Researcher: The target is a DUF2922 domain-containing protein from Apilactobacillus: MKKLELTFKSENGKNKNLGFNYVEGDLTADKVMPAMQRLAELNLFRDKDGSLYQEPVAAKIVDTTNQVLFDKRIKTNTSAK

The starting antibody Fv, numbered sequentially along each chain, is: VH: QVQLQESGPGLVKPSETLSLTCTVSGFTIEESIWHWVRQAPGKGLEWLGVILPFELITYNTPFTSRLTISVDTSKNQFSLKLSSVTAADTAVYYCARSFYNYFDHWGQGTLVTVSS VL: EIVLTQSPDFQSVTPKEKVTITCRASQSVSSLLHWYQQKPDQSPKLLIKHADQLVSGIPSRFSGSGSGTDFTLTINSLEAEDAATYYCQQSESLQLTFGQGTKLEIK

Co-folded model of the target and the binder:
């Protein structure tokens, strides 16, 4: 499953992540950076110390796959991936 | 003043798709953060998912295979589809807006019953 | 997933008494914890934001405290209208979660 992970610098200098577990299509820096800048400008997430997602720092796609070497619990002829 | 209103069928058959729409007034939908939350009768609140500006979406993890949230900016609406429903999906469904990390506006809620 | 565990699940209380409801998070949520009141057949109502900030229009008998993993909602002098179910909610993660709820009833 692919996840999009956005990293911002908060107003008090800490790295803060926003994660999205539904990602379709090809995401590139050219598409993601403007979205992050707009999210920062809207300033919709705050705590007592200020804005949580103030400055875009990084964006990455995290794709996790399992390669099953064996599993004796499988009792059907299902192909392993 | 921001107002949210859920609409859609109140009765859905098992295995079919539950479909709801939230109509937003008093605010531009693409400039805020919108959620679906549900509550089974006599149970607690369950967060389902959120859509942020630029259609950035995340779902509550157990729902990722059945849940679709979408937005129609021309109608100032966002929608919920939940596929393959069972009696366990009977609940009051709320649409809501968050601001500064908390829910500041809620719809009135709509009961959806999953029954034959 | 950040699990919020409230205590107690249910409490029968006498008017004028002090009531304390706790919310414990499975990991730190810093101050990003919020409290809601829900009466039967109504939408939830925000009481406390960011752990301890009272929302405008909410009676001053409500207060919140805590940071990190342990949080408390206090009603200093319970009134009959406070009979309701109370929920905590964290926003440290975009995977938002609610506590299981605490139902208060009047004795």
């Amino acid at each position: 499953m692919k996840k999009l992970e956005l990293t911002f610098k908060s107003e008090n200098g800490k790295n803060k992540n926003l994660g999205f577990n539904y990602v379709e299509g090809d995401l590139t820096a050219d598409k993601v950076m403007p979205a992050m800048q707009r999210l920062a400008e809207l300033n919709l997430f705050r705590d007592k110390d200020g804005s949580l997602y103030q400055e875009p720092v990084a964006a990455k796609i995290v794709d996790t796959t399992n390669q099953v070497l064996f599993d004796k619990r499988i009792k059907t002829n299902t192909s392993a991936k | 003043q921001v107002q949210l209103q859920e609409s859609g069928p109140g009765l859905v058959k098992p295995s079919e798709t539950l479909s709801l729409t939230c109509t937003v007034s008093g605010f531009t939908i693409e400039e805020s953060i919108w959620h679906w939350v549900r509550q089974a009768p006599g149970k607690g609140l369950e967060w389902l998912g959120v859509i942020l500006p630029f259609e950035l979406i995340t779902y509550n993890t157990p729902f990722t295979s059945r849940l679709t949230i979408s937005v129609d900016t021309s109608k100032n609406q966002f929608s919920l589809k939940l596929s393959s429903v069972t009696a366990a999906d009977t609940a009051v469904y709320y649409c809501a807006r968050s601001f500064y990390n908390y829910f500041d506006h809620w719809g009135q809620g709509t009961l959806v019953t999953v029954s034959s | 997933e950040i699990v919020l565990t409230q205590s107690p699940d249910f409490q029968s209380v006498t008017p004028k008494e002090k009531v304390t409801i706790t919310c414990r998070a499975s990991q730190s949520v810093s101050s990003l914890l919020h409290w809601y009141q829900q009466k039967p057949d109504q939408s939830p109502k925000l009481l406390i934001k960011h752990a301890d900030q009272l929302v405008s229009g909410i009676p001053s008998r409500f207060s919140g405290s805590g940071s990190g993993t342990d949080f408390t909602l206090t009603i200093n002098s319970l009134e009959a209208e406070d009979a309701a179910t109370y929920y905590c909610q964290q926003s440290e993660s975009l995977q938002l979660t609610f506590g299981q709820g605490t139902k208060l009833e009047i004795k």

Modeller: Every structure and change in binding here is a prediction, not a measurement.

Researcher: VH Ile33 rests against target Leu44 and Phe45, and VH Leu52 against target Phe20 and Phe45. With VH I33Y and L52I, is predicted binding tighter or looser?

Modeller: Looser, so the start remains the working design. The variant cannot be placed reliably. A bulkier ring or shifted branch may fit this hydrophobic patch poorly, but their effects cannot be separated.

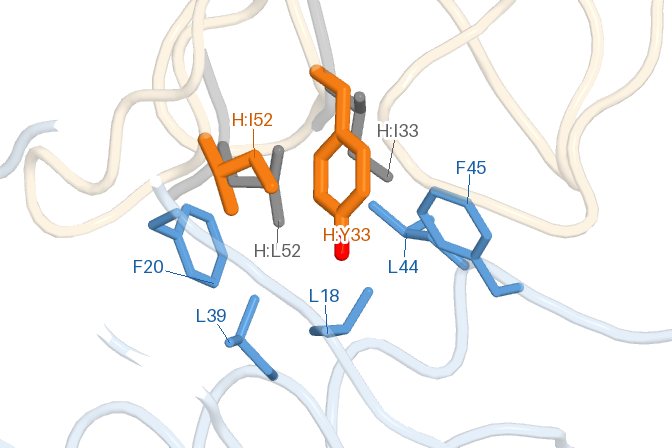
VH I33Y and L52I near target Phe20, Leu44 and Phe45, with old side chains gray, new ones orange and target residues blue. Dashes in these pictures mark polar contacts in a single prediction; a bond that most other predictions lack is treated as absent in the text.

Researcher: VH Leu56 touches target Phe20. Is the antibody a worse binder after L56Y?

Modeller: No, it is predicted to bind about the same, so leucine stays. Tyrosine adds target Leu4, Leu6 and Ala35, but VH Thr58 trades its contacts with target Phe20 and Asn21 for a hydrogen bond to the target's Gly19 backbone. Gains and losses may cancel.

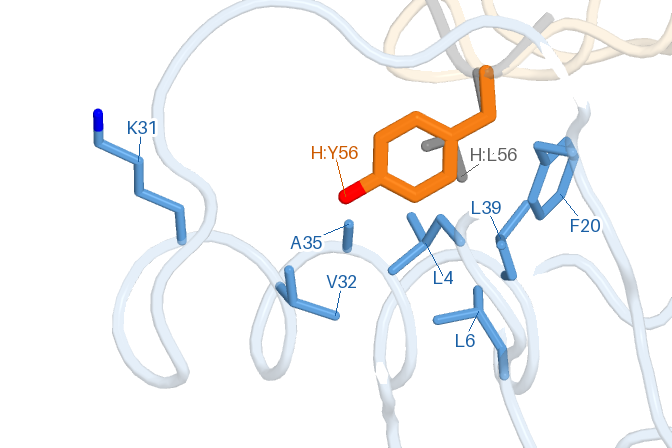
VH L56Y with target Leu4, Leu6, Phe20 and Ala35.

Researcher: VH Thr58 lies against target Phe20 and hydrogen-bonds to target Asn21's backbone and side chain. True or false: T58N would favor binding.

Modeller: False; computed binding is essentially unaffected, and threonine stays. Asparagine keeps the packing and the bond to the backbone. Extra packing by neighboring residues may offset the lost side-chain bond.

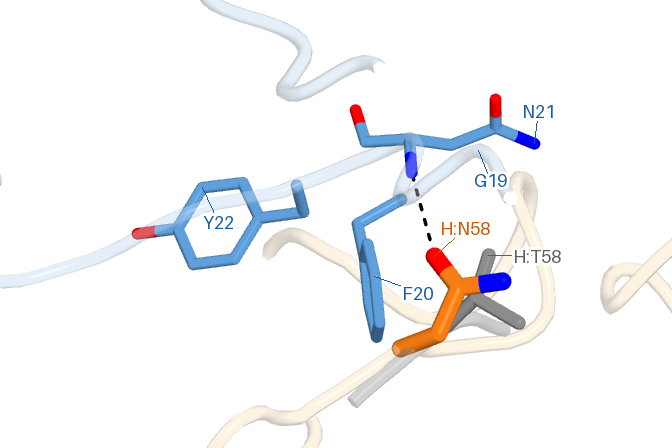
VH T58N with target Phe20 and Asn21.

Researcher: In CDR-H3, VH Asn101 hydrogen-bonds to the backbone of target Arg46. Is N101R bad news for binding?

Modeller: Yes, predicted binding is far worse, so it is dropped. No dependable pose emerges, but a long, positive side chain plausibly cannot replace a short amide so close to the target's backbone.

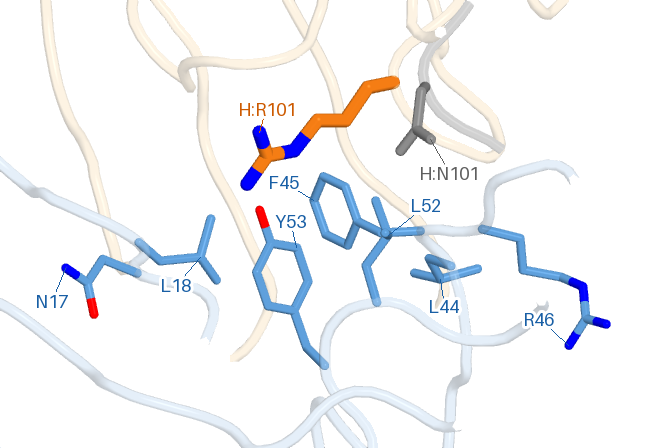
VH N101R, overlaid on the working design's pose, with target Leu44, Phe45 and Arg46.

Researcher: VH Pro53 sits against target Leu39 and Leu42. Would you tag P53S better, worse or a tie?

Modeller: Worse in the prediction, so proline stays. The new contacts are uncertain; serine may sacrifice both nonpolar packing and the rigidity proline gives CDR-H2.

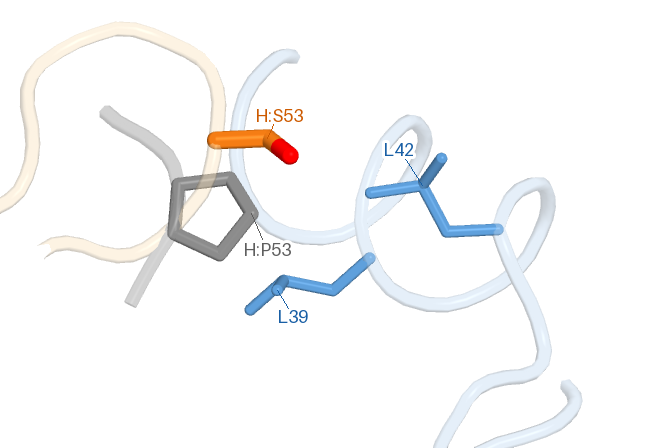
VH P53S with target Leu39 and Leu42.

Researcher: VH Phe54 contacts Ala35 and Arg38 on a target helix. Does F54E make a tighter or looser binder?

Modeller: Tighter, as modelled, and it becomes the working design. Glutamate keeps both contacts, while VH Leu52 and Leu56 gain target Leu39, and VH Pro53 gains target Leu44. A flexible, polar side chain may suit the arginine's surroundings and let the loop settle, though it forms no salt bridge.

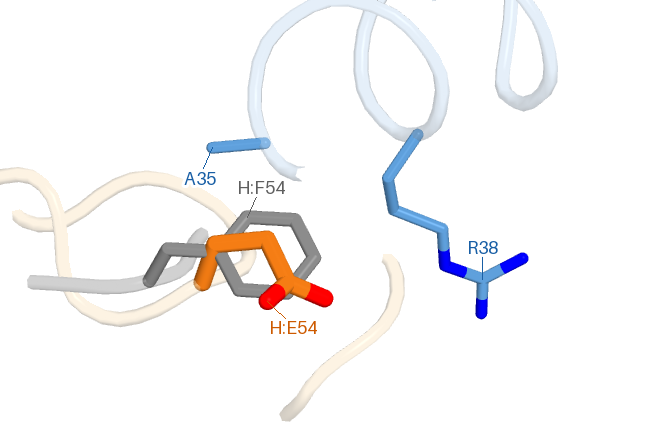
VH F54E with target Ala35 and Arg38.

Researcher: VH Glu31 forms a salt bridge with target Arg38 and touches target Leu42; VL Ser31 touches target Lys48. Is binding worse after VH E31M with VL S31E?

Modeller: Yes, it is predicted to be worse, and neither is kept. Methionine retains only the leucine contact, while the new VL glutamate pairs with target Lys48. That lysine already has VL Asp52 as a partner, so the new bridge may not repay the lost one.

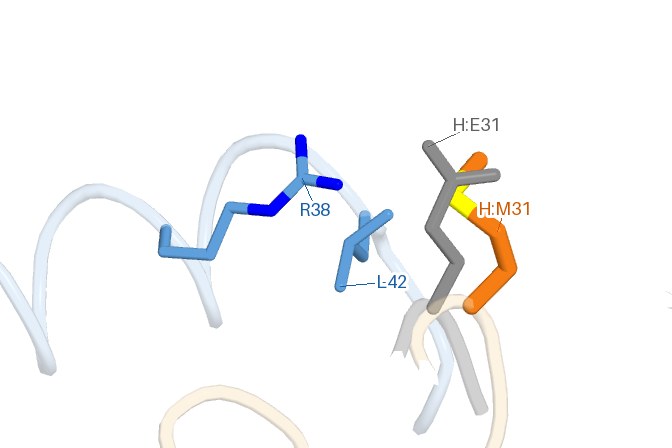
VH E31M with target Arg38 and Leu42.

Researcher: VH Leu56 now meets target Phe20 and Leu39. True or false: L56I would favor binding.

Modeller: False; it is expected to disfavor binding strongly, and is discarded. There is no trustworthy structure to explain why, though branching next to the backbone may distort the loop.

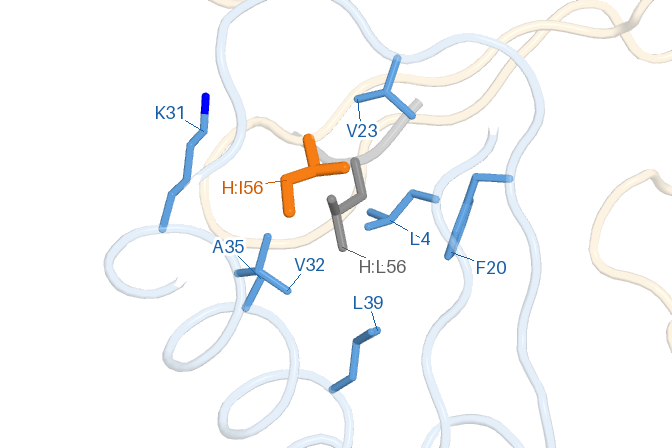
VH L56I with target Phe20, Ala35 and Leu39.

Researcher: Take that same leucine, plus VH Phe99, which touches target Leu44. Are VH L56F and F99M together bad news?

Modeller: No, they are good news for predicted binding, and both join the working design. VH Phe56 spans target Leu4, Leu6, Phe20, Ala35 and Leu39, while VH Met99 keeps target Leu44. Unlike tyrosine, phenylalanine covers this hydrophobic patch with VH Thr58's contacts intact. That may help, although neither substitution is tested alone.

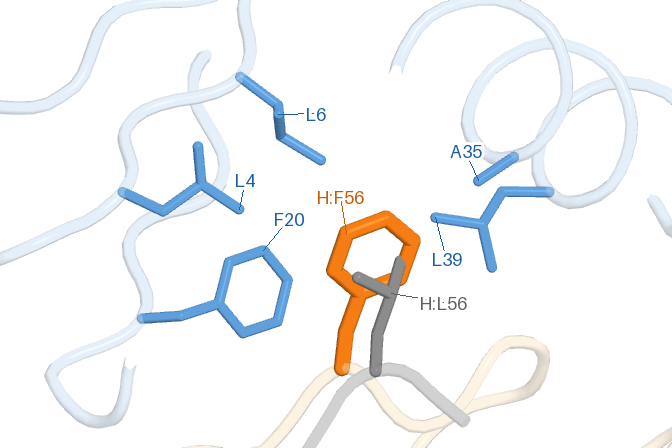
VH L56F with target Leu4, Leu6, Phe20, Ala35 and Leu39.

Researcher: VH Ser32 only grazes target Leu44. Is S32N better, worse or a tie?

Modeller: Better by prediction, and it is carried forward. Asparagine also makes little contact, and VL Glu92 loses its salt bridge to target Lys16, so the contacts do not explain the gain.

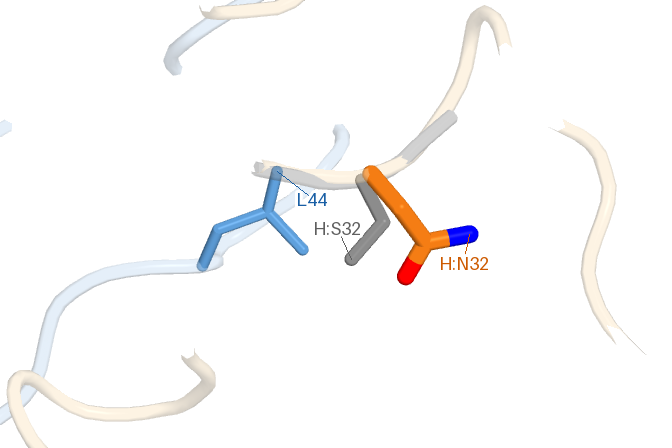
VH S32N with target Leu44.

Researcher: VH Ile33 still lies against target Leu44 and Phe45. Is the I33S variant tighter or looser than the working design?

Modeller: Much looser, as computed, so isoleucine stays. Serine scarcely reaches either residue, VH Leu52 loses target Leu39, and VH Tyr100 loses its packing against target Leu44. Hydrophobic bulk here probably supports the surrounding interface too.

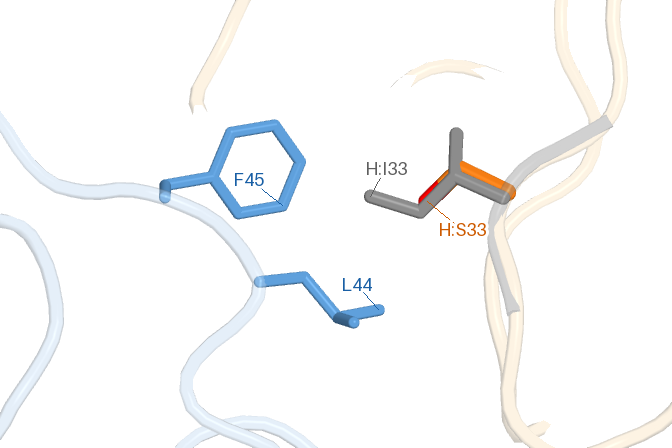
VH I33S with target Leu44 and Phe45.

Researcher: That isoleucine shares target Leu44 with VH Met99. Is the antibody a worse binder after VH I33L and M99E?

Modeller: Yes, it is predicted to bind far worse, and both are dropped. Leucine preserves isoleucine's contacts and VL Glu92 regains its bridge, but the new glutamate hardly meets target Leu44. A charge beside that nonpolar residue is a likely cost, though leucine's different shape may contribute.

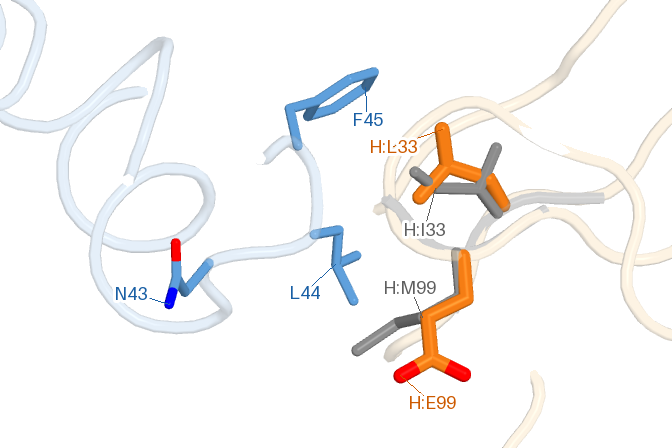
VH I33L and M99E with target Leu44 and Phe45.

Researcher: VH Tyr59 touches target Tyr22, and its backbone hydrogen-bonds to target Asn21. VH Tyr100 rests on target Leu44 and Arg46, bonding backbone to backbone with the former. True or false: VH Y59R with Y100A would favor binding.

Modeller: False; modelled binding is far weaker, so both tyrosines stay. Arginine keeps the old contacts and adds hydrogen bonds to the backbone of target Asn21 and Tyr22. Alanine keeps only its backbone bond. Losing that ring's packing may dominate, but the substitutions come together and other contacts also shift.

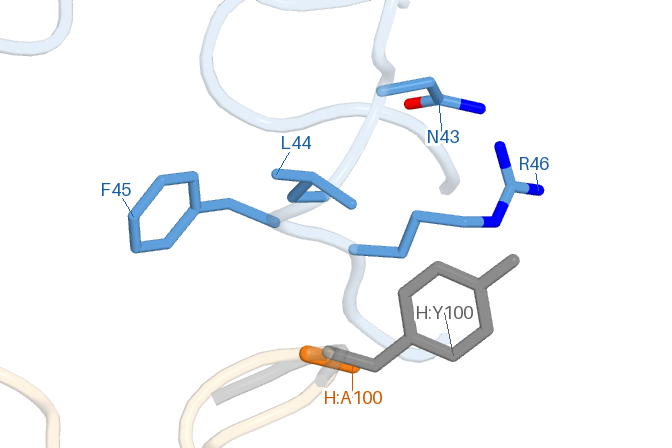
VH Y100A with target Leu44 and Arg46.

Researcher: VH Glu54 lies against target Ala35 and Arg38. Is E54D bad news?

Modeller: Yes, predicted binding is worse, so glutamate stays. Aspartate still touches target Ala35 and forms a salt bridge with target Arg38, but VH Glu31 loses its own bridge to that arginine. The shorter acid may displace a more useful pairing.

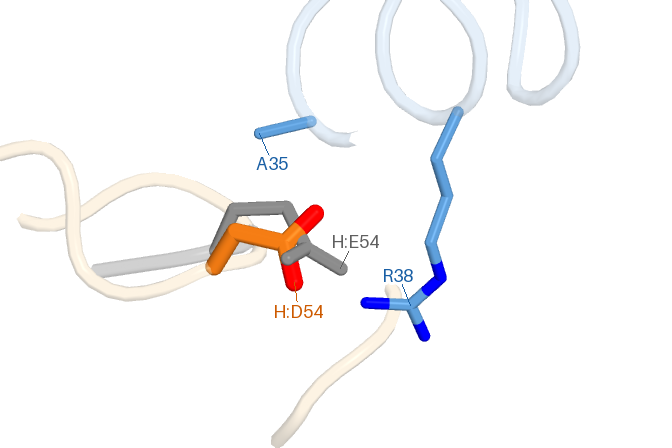
VH E54D with target Ala35 and Arg38.

Researcher: From the same glutamate and contacts, how would you tag VH E54Q: better, worse or tie?

Modeller: A predicted tie, leaving the working design unchanged. Glutamine holds both contacts, and VL Glu92 regains its bridge to target Lys16. Length and polarity seem to matter more here than charge.

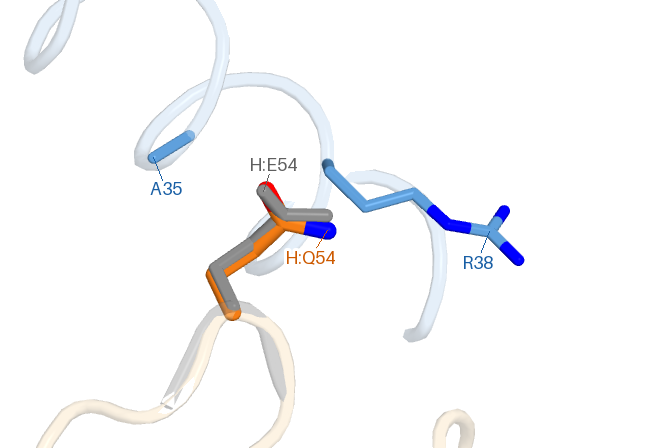
VH E54Q with target Ala35 and Arg38.

Researcher: Which design ranks best overall?

Modeller: The one carrying VH S32N, F54E, L56F and F99M, with VL unchanged. It is predicted to bind far better than the start, with a confidently modelled interface: VH: QVQLQESGPGLVKPSETLSLTCTVSGFTIEENIWHWVRQAPGKGLEWLGVILPEEFITYNTPFTSRLTISVDTSKNQFSLKLSSVTAADTAVYYCARSMYNYFDHWGQGTLVTVSS VL: EIVLTQSPDFQSVTPKEKVTITCRASQSVSSLLHWYQQKPDQSPKLLIKHADQLVSGIPSRFSGSGSGTDFTLTINSLEAEDAATYYCQQSESLQLTFGQGTKLEIK

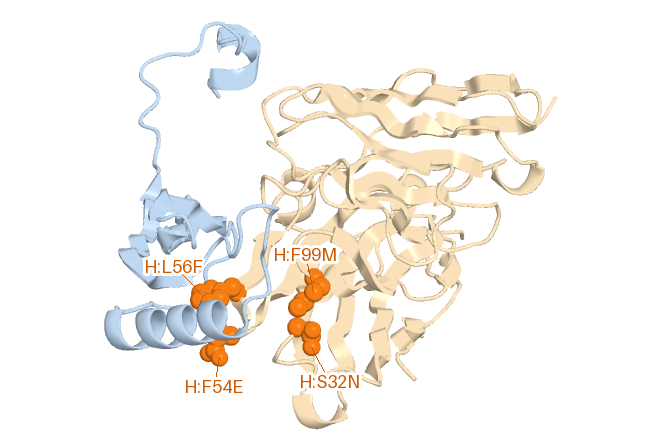
The final complex, with the target pale blue, the antibody pale orange and side chains that differ from the start as orange spheres.

Researcher: What does this target want from a binder?

Modeller: The predictions favor well-fitted nonpolar side chains over target Phe20, Leu39, Leu42, Leu44 and Phe45. VH Ile33 and Pro53 have direct support; VH Leu52, Phe56, Met99 and Tyr100 are favored in paired substitutions. Around that core, they favor VH Glu31 paired with target Arg38, glutamate or glutamine at VH 54, threonine or asparagine at VH 58, and compact VH Asn101 against the target's backbone. VH Asn32 helps for unclear reasons.

They disfavor serine at VH 33 or 53, aspartate at VH 54, isoleucine at VH 56, arginine at VH 101 and probably a charge at VH 99. A new salt bridge or hydrogen bond is not expected to guarantee a gain when existing contacts are lost along the way.